Mutational analysis of a minibinder against a nickel-type superoxide dismutase maturation protease

The target is the nickel-type superoxide dismutase maturation protease of a Chloroflexota bacterium, or possibly one domain of it.

Target sequence: MPTGRGRSRPLSSFLLRGLALGAGIAAVAFARRWLDVVEVQGRSMAPTLLPGEWLLVERRTYAHRRPRVGEIVLAADPRDPSRELIKRVTSVDGHAMMIELAGDAPDSSTDSRTFGAIPAGDIRWRVIARYWPGERIARL

Starting binder, 64 residues: GPPPPDYSPDPDDEDAVQKIVDQFKEEISQGNYAKAFLHAIYADKENPKLFIVVRKKLVDELSQ

Folding the sequences together gives this model.
């Protein structure tokens, strides 16, 4: 039976909590370099993506290869580079130098049908999942 | 689950900082570690000065 003032806690439990908290902080600091989250703000990707939904995006894929047809990406709007667009890759040049983007909702999308193809090297972020709302969680 | 919190408040707004800290604590207590992780990435990118203050306070409170 333990003696003294009630039950003692094992020292390893206290150290494990401290290590877990430290690891979590380090993981955020490390992961923020290649992960991000974005909110869908328009209807150009409807019904695949709806306004108010939150997406997980990553930049590791496009550090190692160019975008492929069918992938969903973030791209700077060529007409206003301060704006980010969420679009689907619909065409890739054979040498992967230029790509065309389109929204899944053509009536609601301003995309390569307006601003033409863009350099594939300008695409850094791949949309890989919708993580909110809960009932719409899906890999993309 | 609720949408990601608003991380626009000024870091000097102690009541707003505490509300954000409490939201992270709630997500962690519910076992929503992936959501808390993603919200931390977002907060750090959206308002890094705020997130420094929030992170320090969160670590202090969870270490007690």
């Amino acid at each position: 039976m333990p003696t003294g003032r009630g039950r003692s806690r094992p020292l390893s439990s206290f150290l494990l909590r401290g290590l877990a908290l430290g690891a979590g902080i380090a993981a955020v600091a490390f992961a923020r370099r290649w992960l991000d989250v974005v909110e869908v703000q328009g209807r150009s990707m409807a019904p695949t993506l709806l306004p108010g939904e939150w997406l997980l995006v990553e930049r590791r894929t496009y550090a190692h290869r160019r975008p492929r047809v069918g992938e969903i990406v973030l791209a700077a709007d060529p007409r206003d580079p301060s704006r980010e667009l969420i679009k689907r890759v619909t065409s890739v040049d054979g040498h992967a130098m230029m790509i065309e983007l389109a929204g899944d909702a053509p009536d609601s999308s301003t995309d390569s049908r307006t601003f033409g193809a863009i350099p594939a090297g300008d695409i850094r972020w791949r949309v890989i999942a919708r993580y909110w709302p809960g009932e719409r969680i899906a890999r993309l | 689950g609720p949408p990601p919190p608003d991380y626009s408040p000024d870091p000097d707004d102690e009541d707003a900082v505490q509300k954000i800290v409490d939201q992270f604590k709630e997500e962690i207590s519910q076992g929503n570690y992936a959501k808390a992780f993603l919200h931390a990435i977002y907060a750090d990118k959206e308002n890094p000065k705020l997130f420094i203050v929030v992170r320090k306070k969160l670590v202090d409170e969870l270490s007690q």

The site comprises a helical stretch of the target from R17 to R32, strand residues including D36, V37, W54, L56, Y131 and W132, and the loop from P133 to E135. All structures and binding effects described here are computed predictions, and none has been measured. Each trial mutates the parent, meaning the best binder so far, and is compared with it.

Trial 1. The thing to know about P4Y with I41W is that the pair is predicted to weaken the interaction with the target. Both add aromatic bulk, in the binder's N-terminal loop and helix 2 respectively. Neither parent nor variant can be placed reliably on the target, so contacts offer no explanation. The starting design remains the parent.

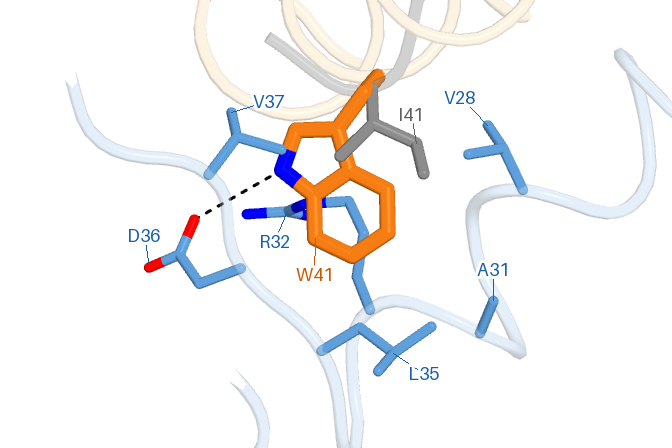
I41W near target V28, A31, R32 and L35, with the old side chain gray, the new one orange and target residues blue. The close-ups each come from a single predicted structure, whose polar contacts are dashed; only those that persist from model to model count as bonds in the text.

Trial 2. The K35F variant, set against the parent, is a stronger predicted binder. The model now settles on a defined binding mode, in which F35 of binder helix 2 rests against target Y131. Exchanging a flexible, charged lysine for an aromatic ring plausibly gives the tyrosine a better nonpolar partner. K35F is carried forward.

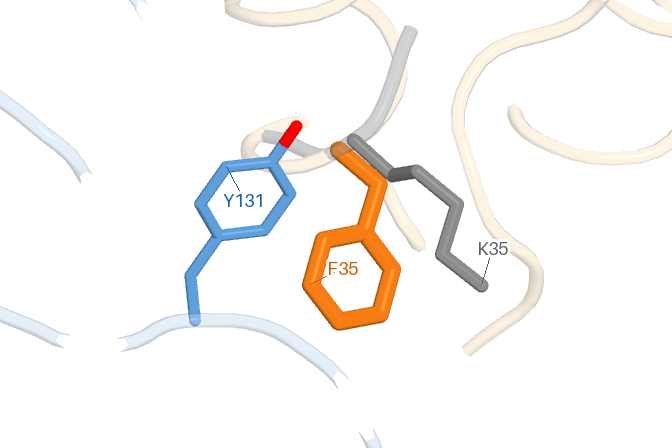
K35F beside target Y131.

Trial 3. Under L38I, predicted affinity for the target goes down sharply. In the parent, L38 of helix 2 lies against target V37 and Y131, whereas the variant has no dependable placement. Isoleucine is similarly hydrophobic but branches closer to the backbone, which suggests that shape matters here. L38 stays.

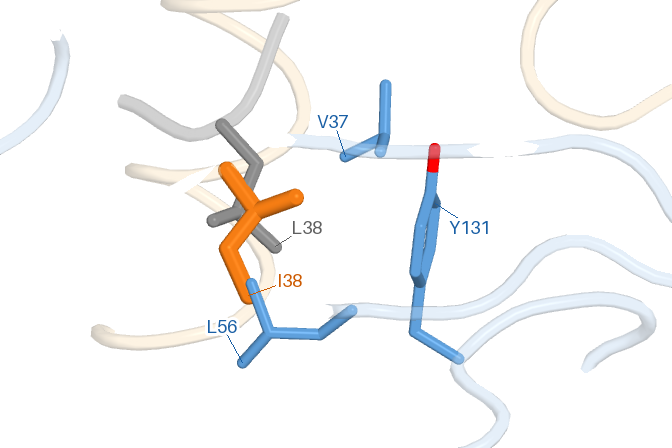
L38I with target V37, L56 and Y131.

Trial 4. The computed binding call for R55M is a gain. In binder helix 3, R55 contacts target I25, while M55 sits over target G24, where the absence of a side chain may leave room for an uncharged, flexible partner. Binder D44 and F51 gain contact with target V28, and binder K56 with target L21. Meanwhile, binder A40 leaves V28, and binder K45 loses hydrogen bonds to the target backbone at R32 and L35. The benefit may therefore involve a wider rearrangement. R55M is kept.

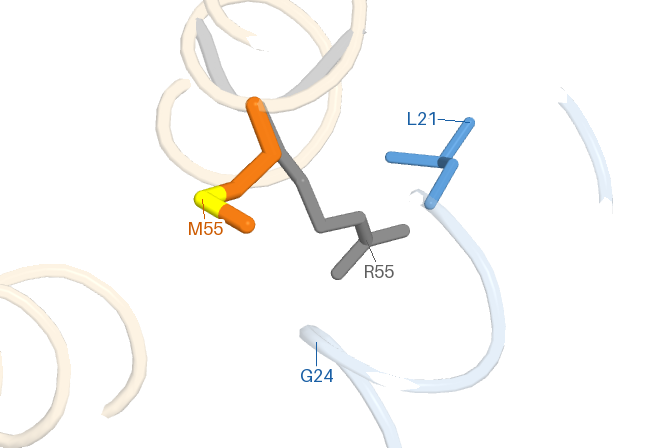
R55M near target L21 and G24, with the parent superposed on the variant's pose.

Trial 5. The K19E variant's affinity for the target is estimated to be close to that of the parent. Neither lysine nor glutamate at this helix 1 position makes a persistent contact with the target, which probably explains why reversing the charge matters so little. The mutation is not adopted.

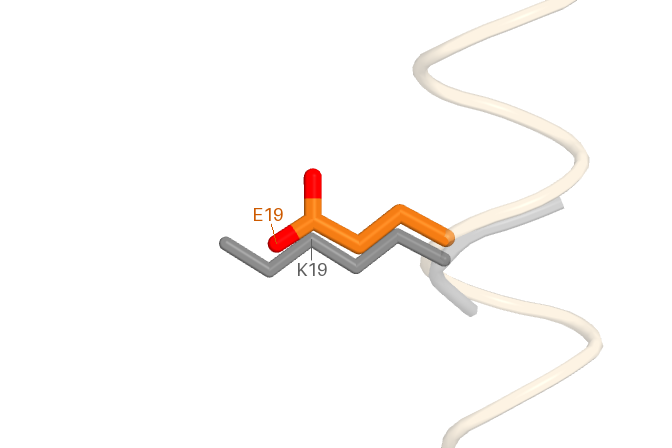
K19E, with no target residue near enough to be drawn.

Trial 6. The I41Q variant's modelled binding underperforms the parent's by a wide margin. I41 of helix 2 nestles against target R32 and L35, and with glutamine the complex becomes uncertain. A polar amide is presumably a poor match for the leucine and the aliphatic stem of the arginine. I41 is retained.

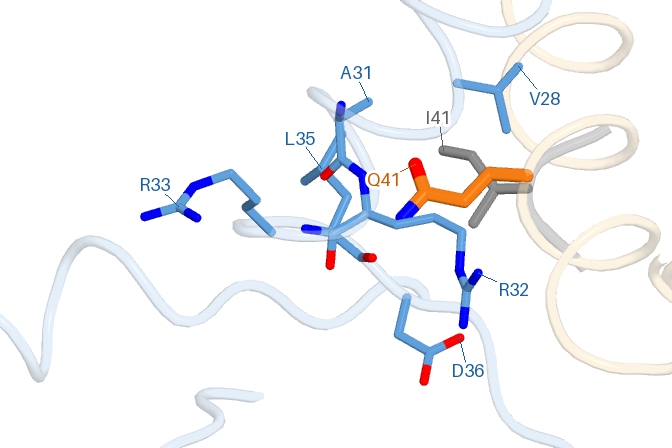
I41Q near target A31, R32 and L35, with the variant superposed on the parent's pose.

Trial 7. The thing to know about H39F with D44E is that together they greatly weaken the predicted interaction. In the parent's helix 2, H39 grazes target Y131, while D44 contacts target V28 and forms a salt bridge with target R32. The variant cannot be positioned with confidence. Either the loss of polarity at 39 or the longer acid at 44 could be responsible, and neither mutation is kept.

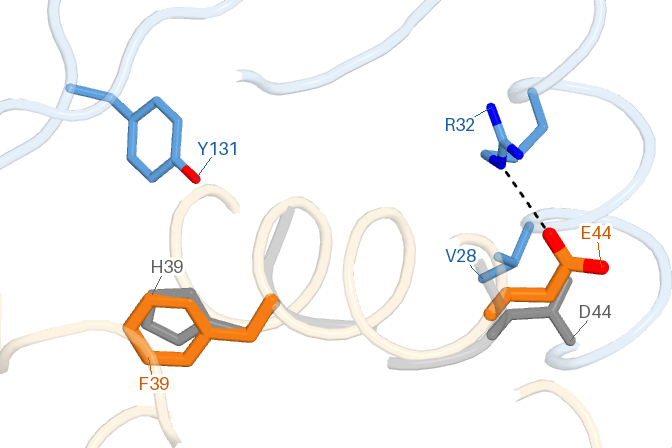
D44E and H39F with target V28, R32 and Y131.

Trial 8. The I52M variant, set against the parent, is expected to be a weaker binder. I52 of helix 3 only brushes target I25, and methionine engages it more fully. The contacts thus do not explain the loss, and they show that added contact need not improve a design. I52 stays.

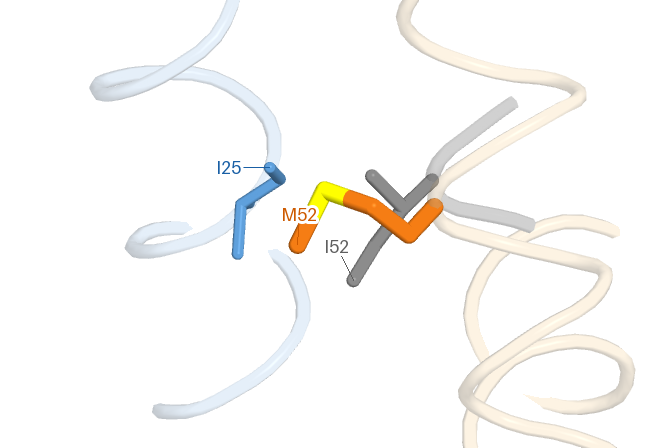
I52M beside target I25.

Trial 9. Under M55N with V59A, computed affinity falls steeply. In the parent's helix 3, M55 covers target G24, and V59 fits against target R17, A20 and L21. The variant lacks a well-defined binding mode. Both mutations remove nonpolar surface facing the target helix, a likely cause, although their shares cannot be separated. Both are discarded.

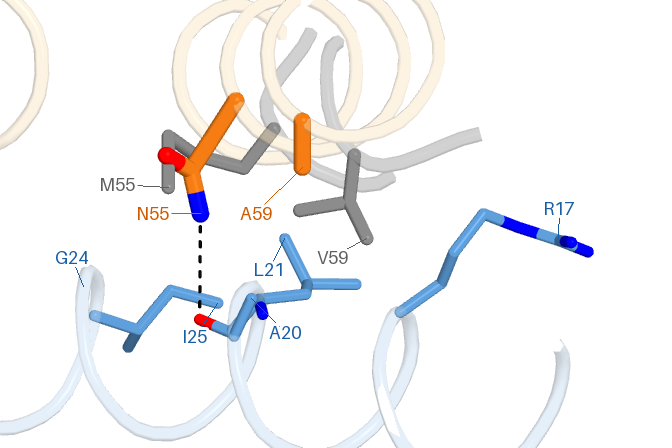
M55N and V59A with target R17, A20, L21, G24 and I25.

Trial 10. The predicted binding call for F37D with I41L is a large loss. In the parent's helix 2, F37 lies across target A27, V28 and A31, and I41 meets target R32 and L35. No reliable complex emerges for the variant. Burying a carboxylate on that nonpolar patch is probably costly, but the altered branching at 41 may also contribute. The parent stands.

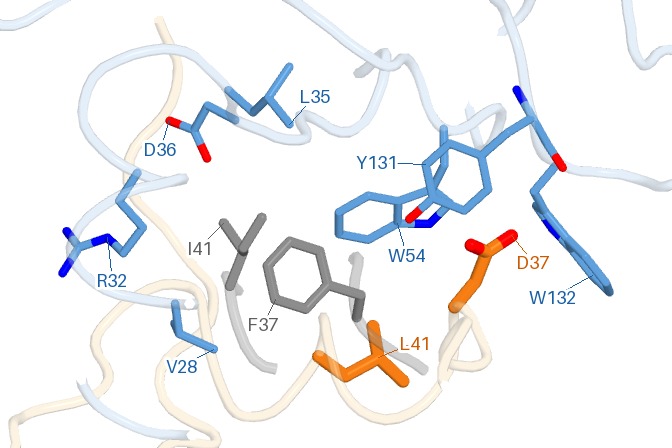
I41L and F37D with target V28, R32, L35 and W54, the variant superposed on the parent's pose.

Trial 11. The affinity of the variant carrying G1Q and A43L is estimated to be higher than that of the parent. At the binder's N terminus, G1 hardly reaches target W132, whereas Q1 lies against it and makes a backbone hydrogen bond to it. Position 43 in helix 2 has no lasting target contact either way, though leucine might stabilize the binder's fold. Binder F51 and I52 also gain packing against target I25. Neither mutation can be credited alone, and both are carried forward.

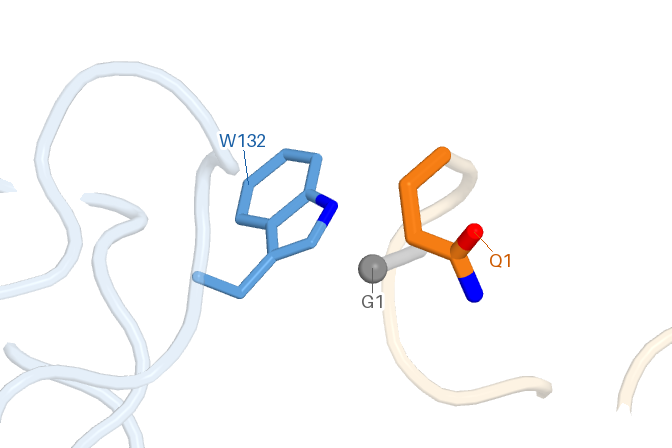
G1Q beside target W132, with the parent superposed on the variant's pose.

Trial 12. With P2D and P3Y, the variant's modelled binding parallels the parent's. In the binder's N-terminal loop, D2 gives up the backbone hydrogen bond that P2 makes to target W132. Y3 keeps the contact of P3 with W132, extends to target W54 and Y131, and hydrogen bonds to Y131. The loss and gain may cancel. Neither mutation is adopted.

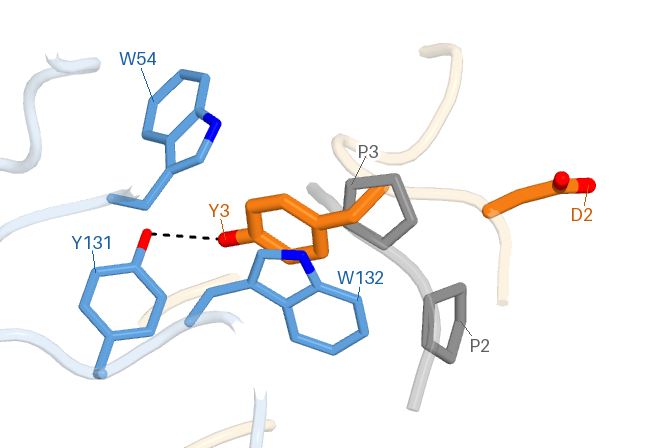
P3Y and P2D with target W54, Y131 and W132.

Trial 13. The thing to know about P3N with L38Y is that they are expected to weaken the interaction. P3 rests on target W132, but N3 only skims it and target W54. Y38 keeps target Y131 while trading target V37 for L56. Binder P2 also loses its hydrogen bond to W132, and binder V59 its contact with target A20. Looser loop packing or excess bulk at 38 could account for the result. The parent is unchanged.

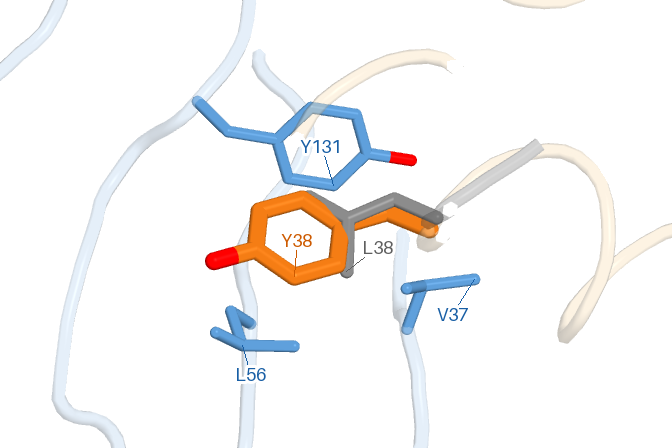
L38Y with target V37, L56 and Y131.

Trial 14. The variant with D44Q and V59K, set against the parent, is a far weaker predicted binder. Q44 still touches target V28, but the salt bridge to target R32 becomes a hydrogen bond. K59 retains the valine's neighbors while bringing a positive charge close to target R17. Although K59 hydrogen bonds to that arginine's backbone, binder D60 loses its salt bridge to R17. Poorer charge pairing at either arginine may be responsible. Both mutations are dropped.

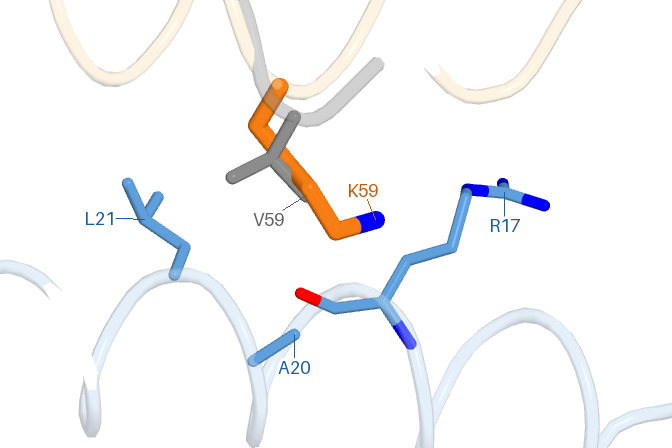
V59K with target R17, A20 and L21.

Trial 15. Under V59D, modelled affinity goes down. Aspartate forms a salt bridge with target R17 and keeps target L21, but loses the valine's packing against target R17 and A20. Binder M55 shifts from target G24 to I25, and binder K56 leaves L21. The new ion pair apparently does not compensate for the disturbed nonpolar fit of helix 3. V59 stays.

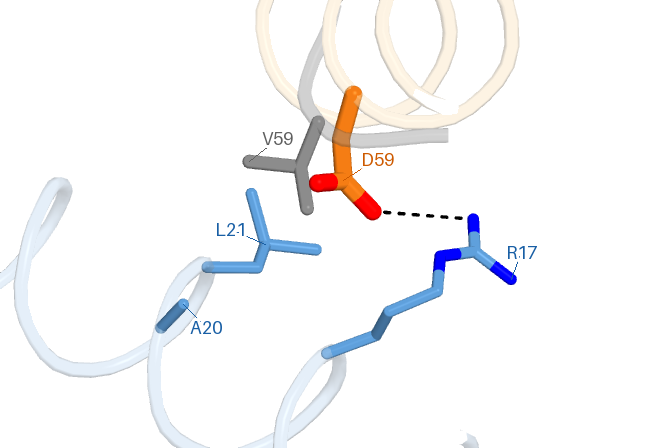
V59D with target R17, A20 and L21.

Trial 16. The computed binding call for P4D with D44E is a large loss. P4 lies against target W54, whereas D4 has no stable contact. The binder's loop rearranges: Q1 and P3 stop packing against target W132, P3 moves to W54, and P2 exchanges its hydrogen bond to W132 for packing. E44 keeps target V28 and the salt bridge to target R32, but no longer packs along that arginine. Either mutation may do the damage, and neither is kept.

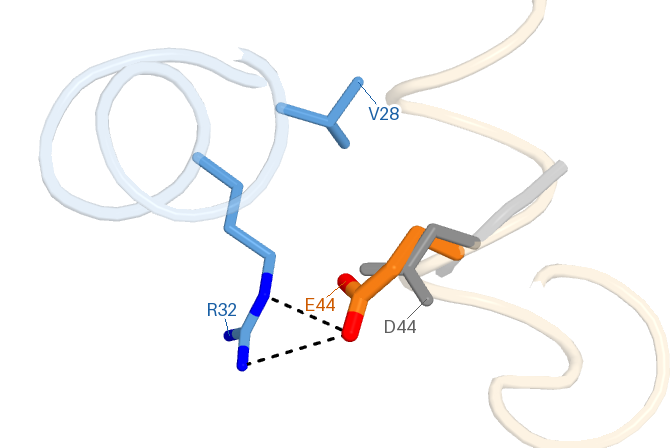
D44E with target V28 and R32.

Trial 17. The K45E variant's affinity is estimated to be much lower than that of the parent. K45 of helix 2 lies against target D36 and forms a salt bridge with it, while the variant has no trustworthy placement. Glutamate would set two negative charges together, probably turning attraction into repulsion. K45 is retained.

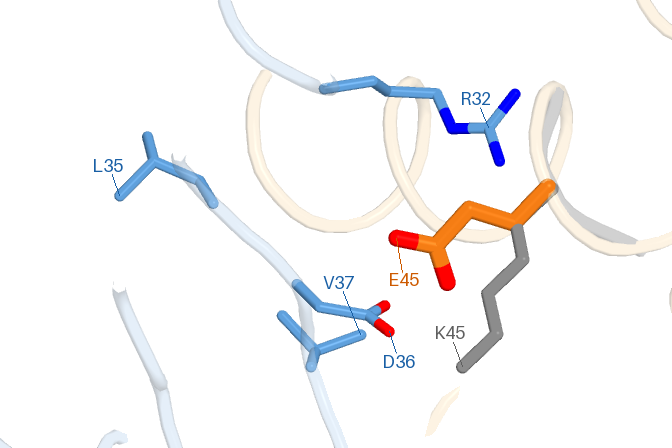
K45E near target R32, L35, D36 and V37, with the variant superposed on the parent's pose.

Trial 18. With H39Q and Y42R, the variant's predicted binding outperforms the parent's. In helix 2, Q39 replaces a marginal contact with target Y131 by a hydrogen bond. R42 preserves the tyrosine's contacts with target V37 and W54, and its cationic group may suit the tryptophan ring. Binder F35 gains contact with target W132, and binder K45 a hydrogen bond to the backbone of target V37. Binder P2 loses its hydrogen bond to W132, and binder I41 its contact with target A31. The gain belongs to the pair, and both are kept.

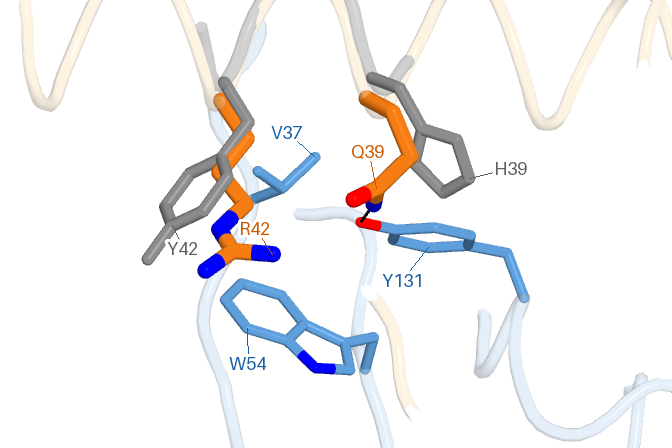
Y42R and H39Q with target V37, W54 and Y131.

The best design overall is the product of trial 18, carrying G1Q, K35F, H39Q, Y42R, A43L and R55M. It is predicted to bind far better than the starting design, and its interface is modelled with confidence.

Final binder sequence: QPPPPDYSPDPDDEDAVQKIVDQFKEEISQGNYAFAFLQAIRLDKENPKLFIVVMKKLVDELSQ

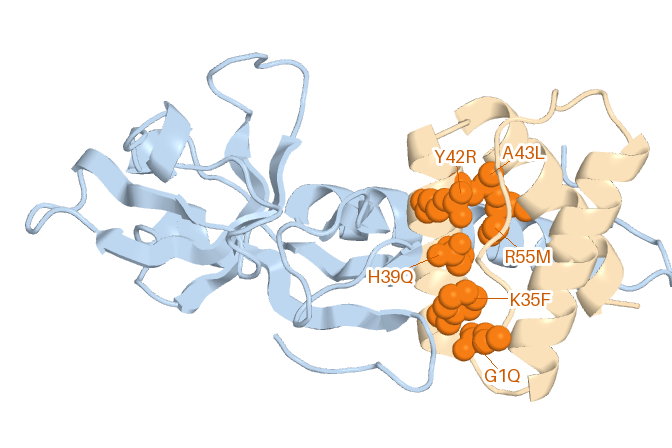
The whole final complex, with the target pale blue, the binder pale orange and side chains that differ from the start as orange spheres.

The predictions favor a binder that covers the target's nonpolar surfaces with closely fitting side chains. In binder helix 2, this means an aromatic residue at 35 for target Y131 and W132, leucine at 38 for target V37, L56 and Y131, and isoleucine at 41 along target R32. Binder F37 covers target A27, V28 and A31, although it is never tested alone. In helix 3, methionine at 55 suits target G24, and valine at 59 suits target R17, A20 and L21.

Around this core, the predictions favor complementary charges: binder K45 opposite target D36, binder D44 opposite target R32, and binder D60 opposite target R17, with only the first tested in isolation. Paired mutations support Q39 with R42, and Q1 with L43, while the binder's P3 and P4 cover the target's W132 and W54. The clearest changes to avoid are isoleucine at 38, glutamine at 41, an acid at 45, methionine at 52 and a charge at 59. Acids at 4 or 37 and replacements of D44 are also suspect, though each appears only alongside another mutation.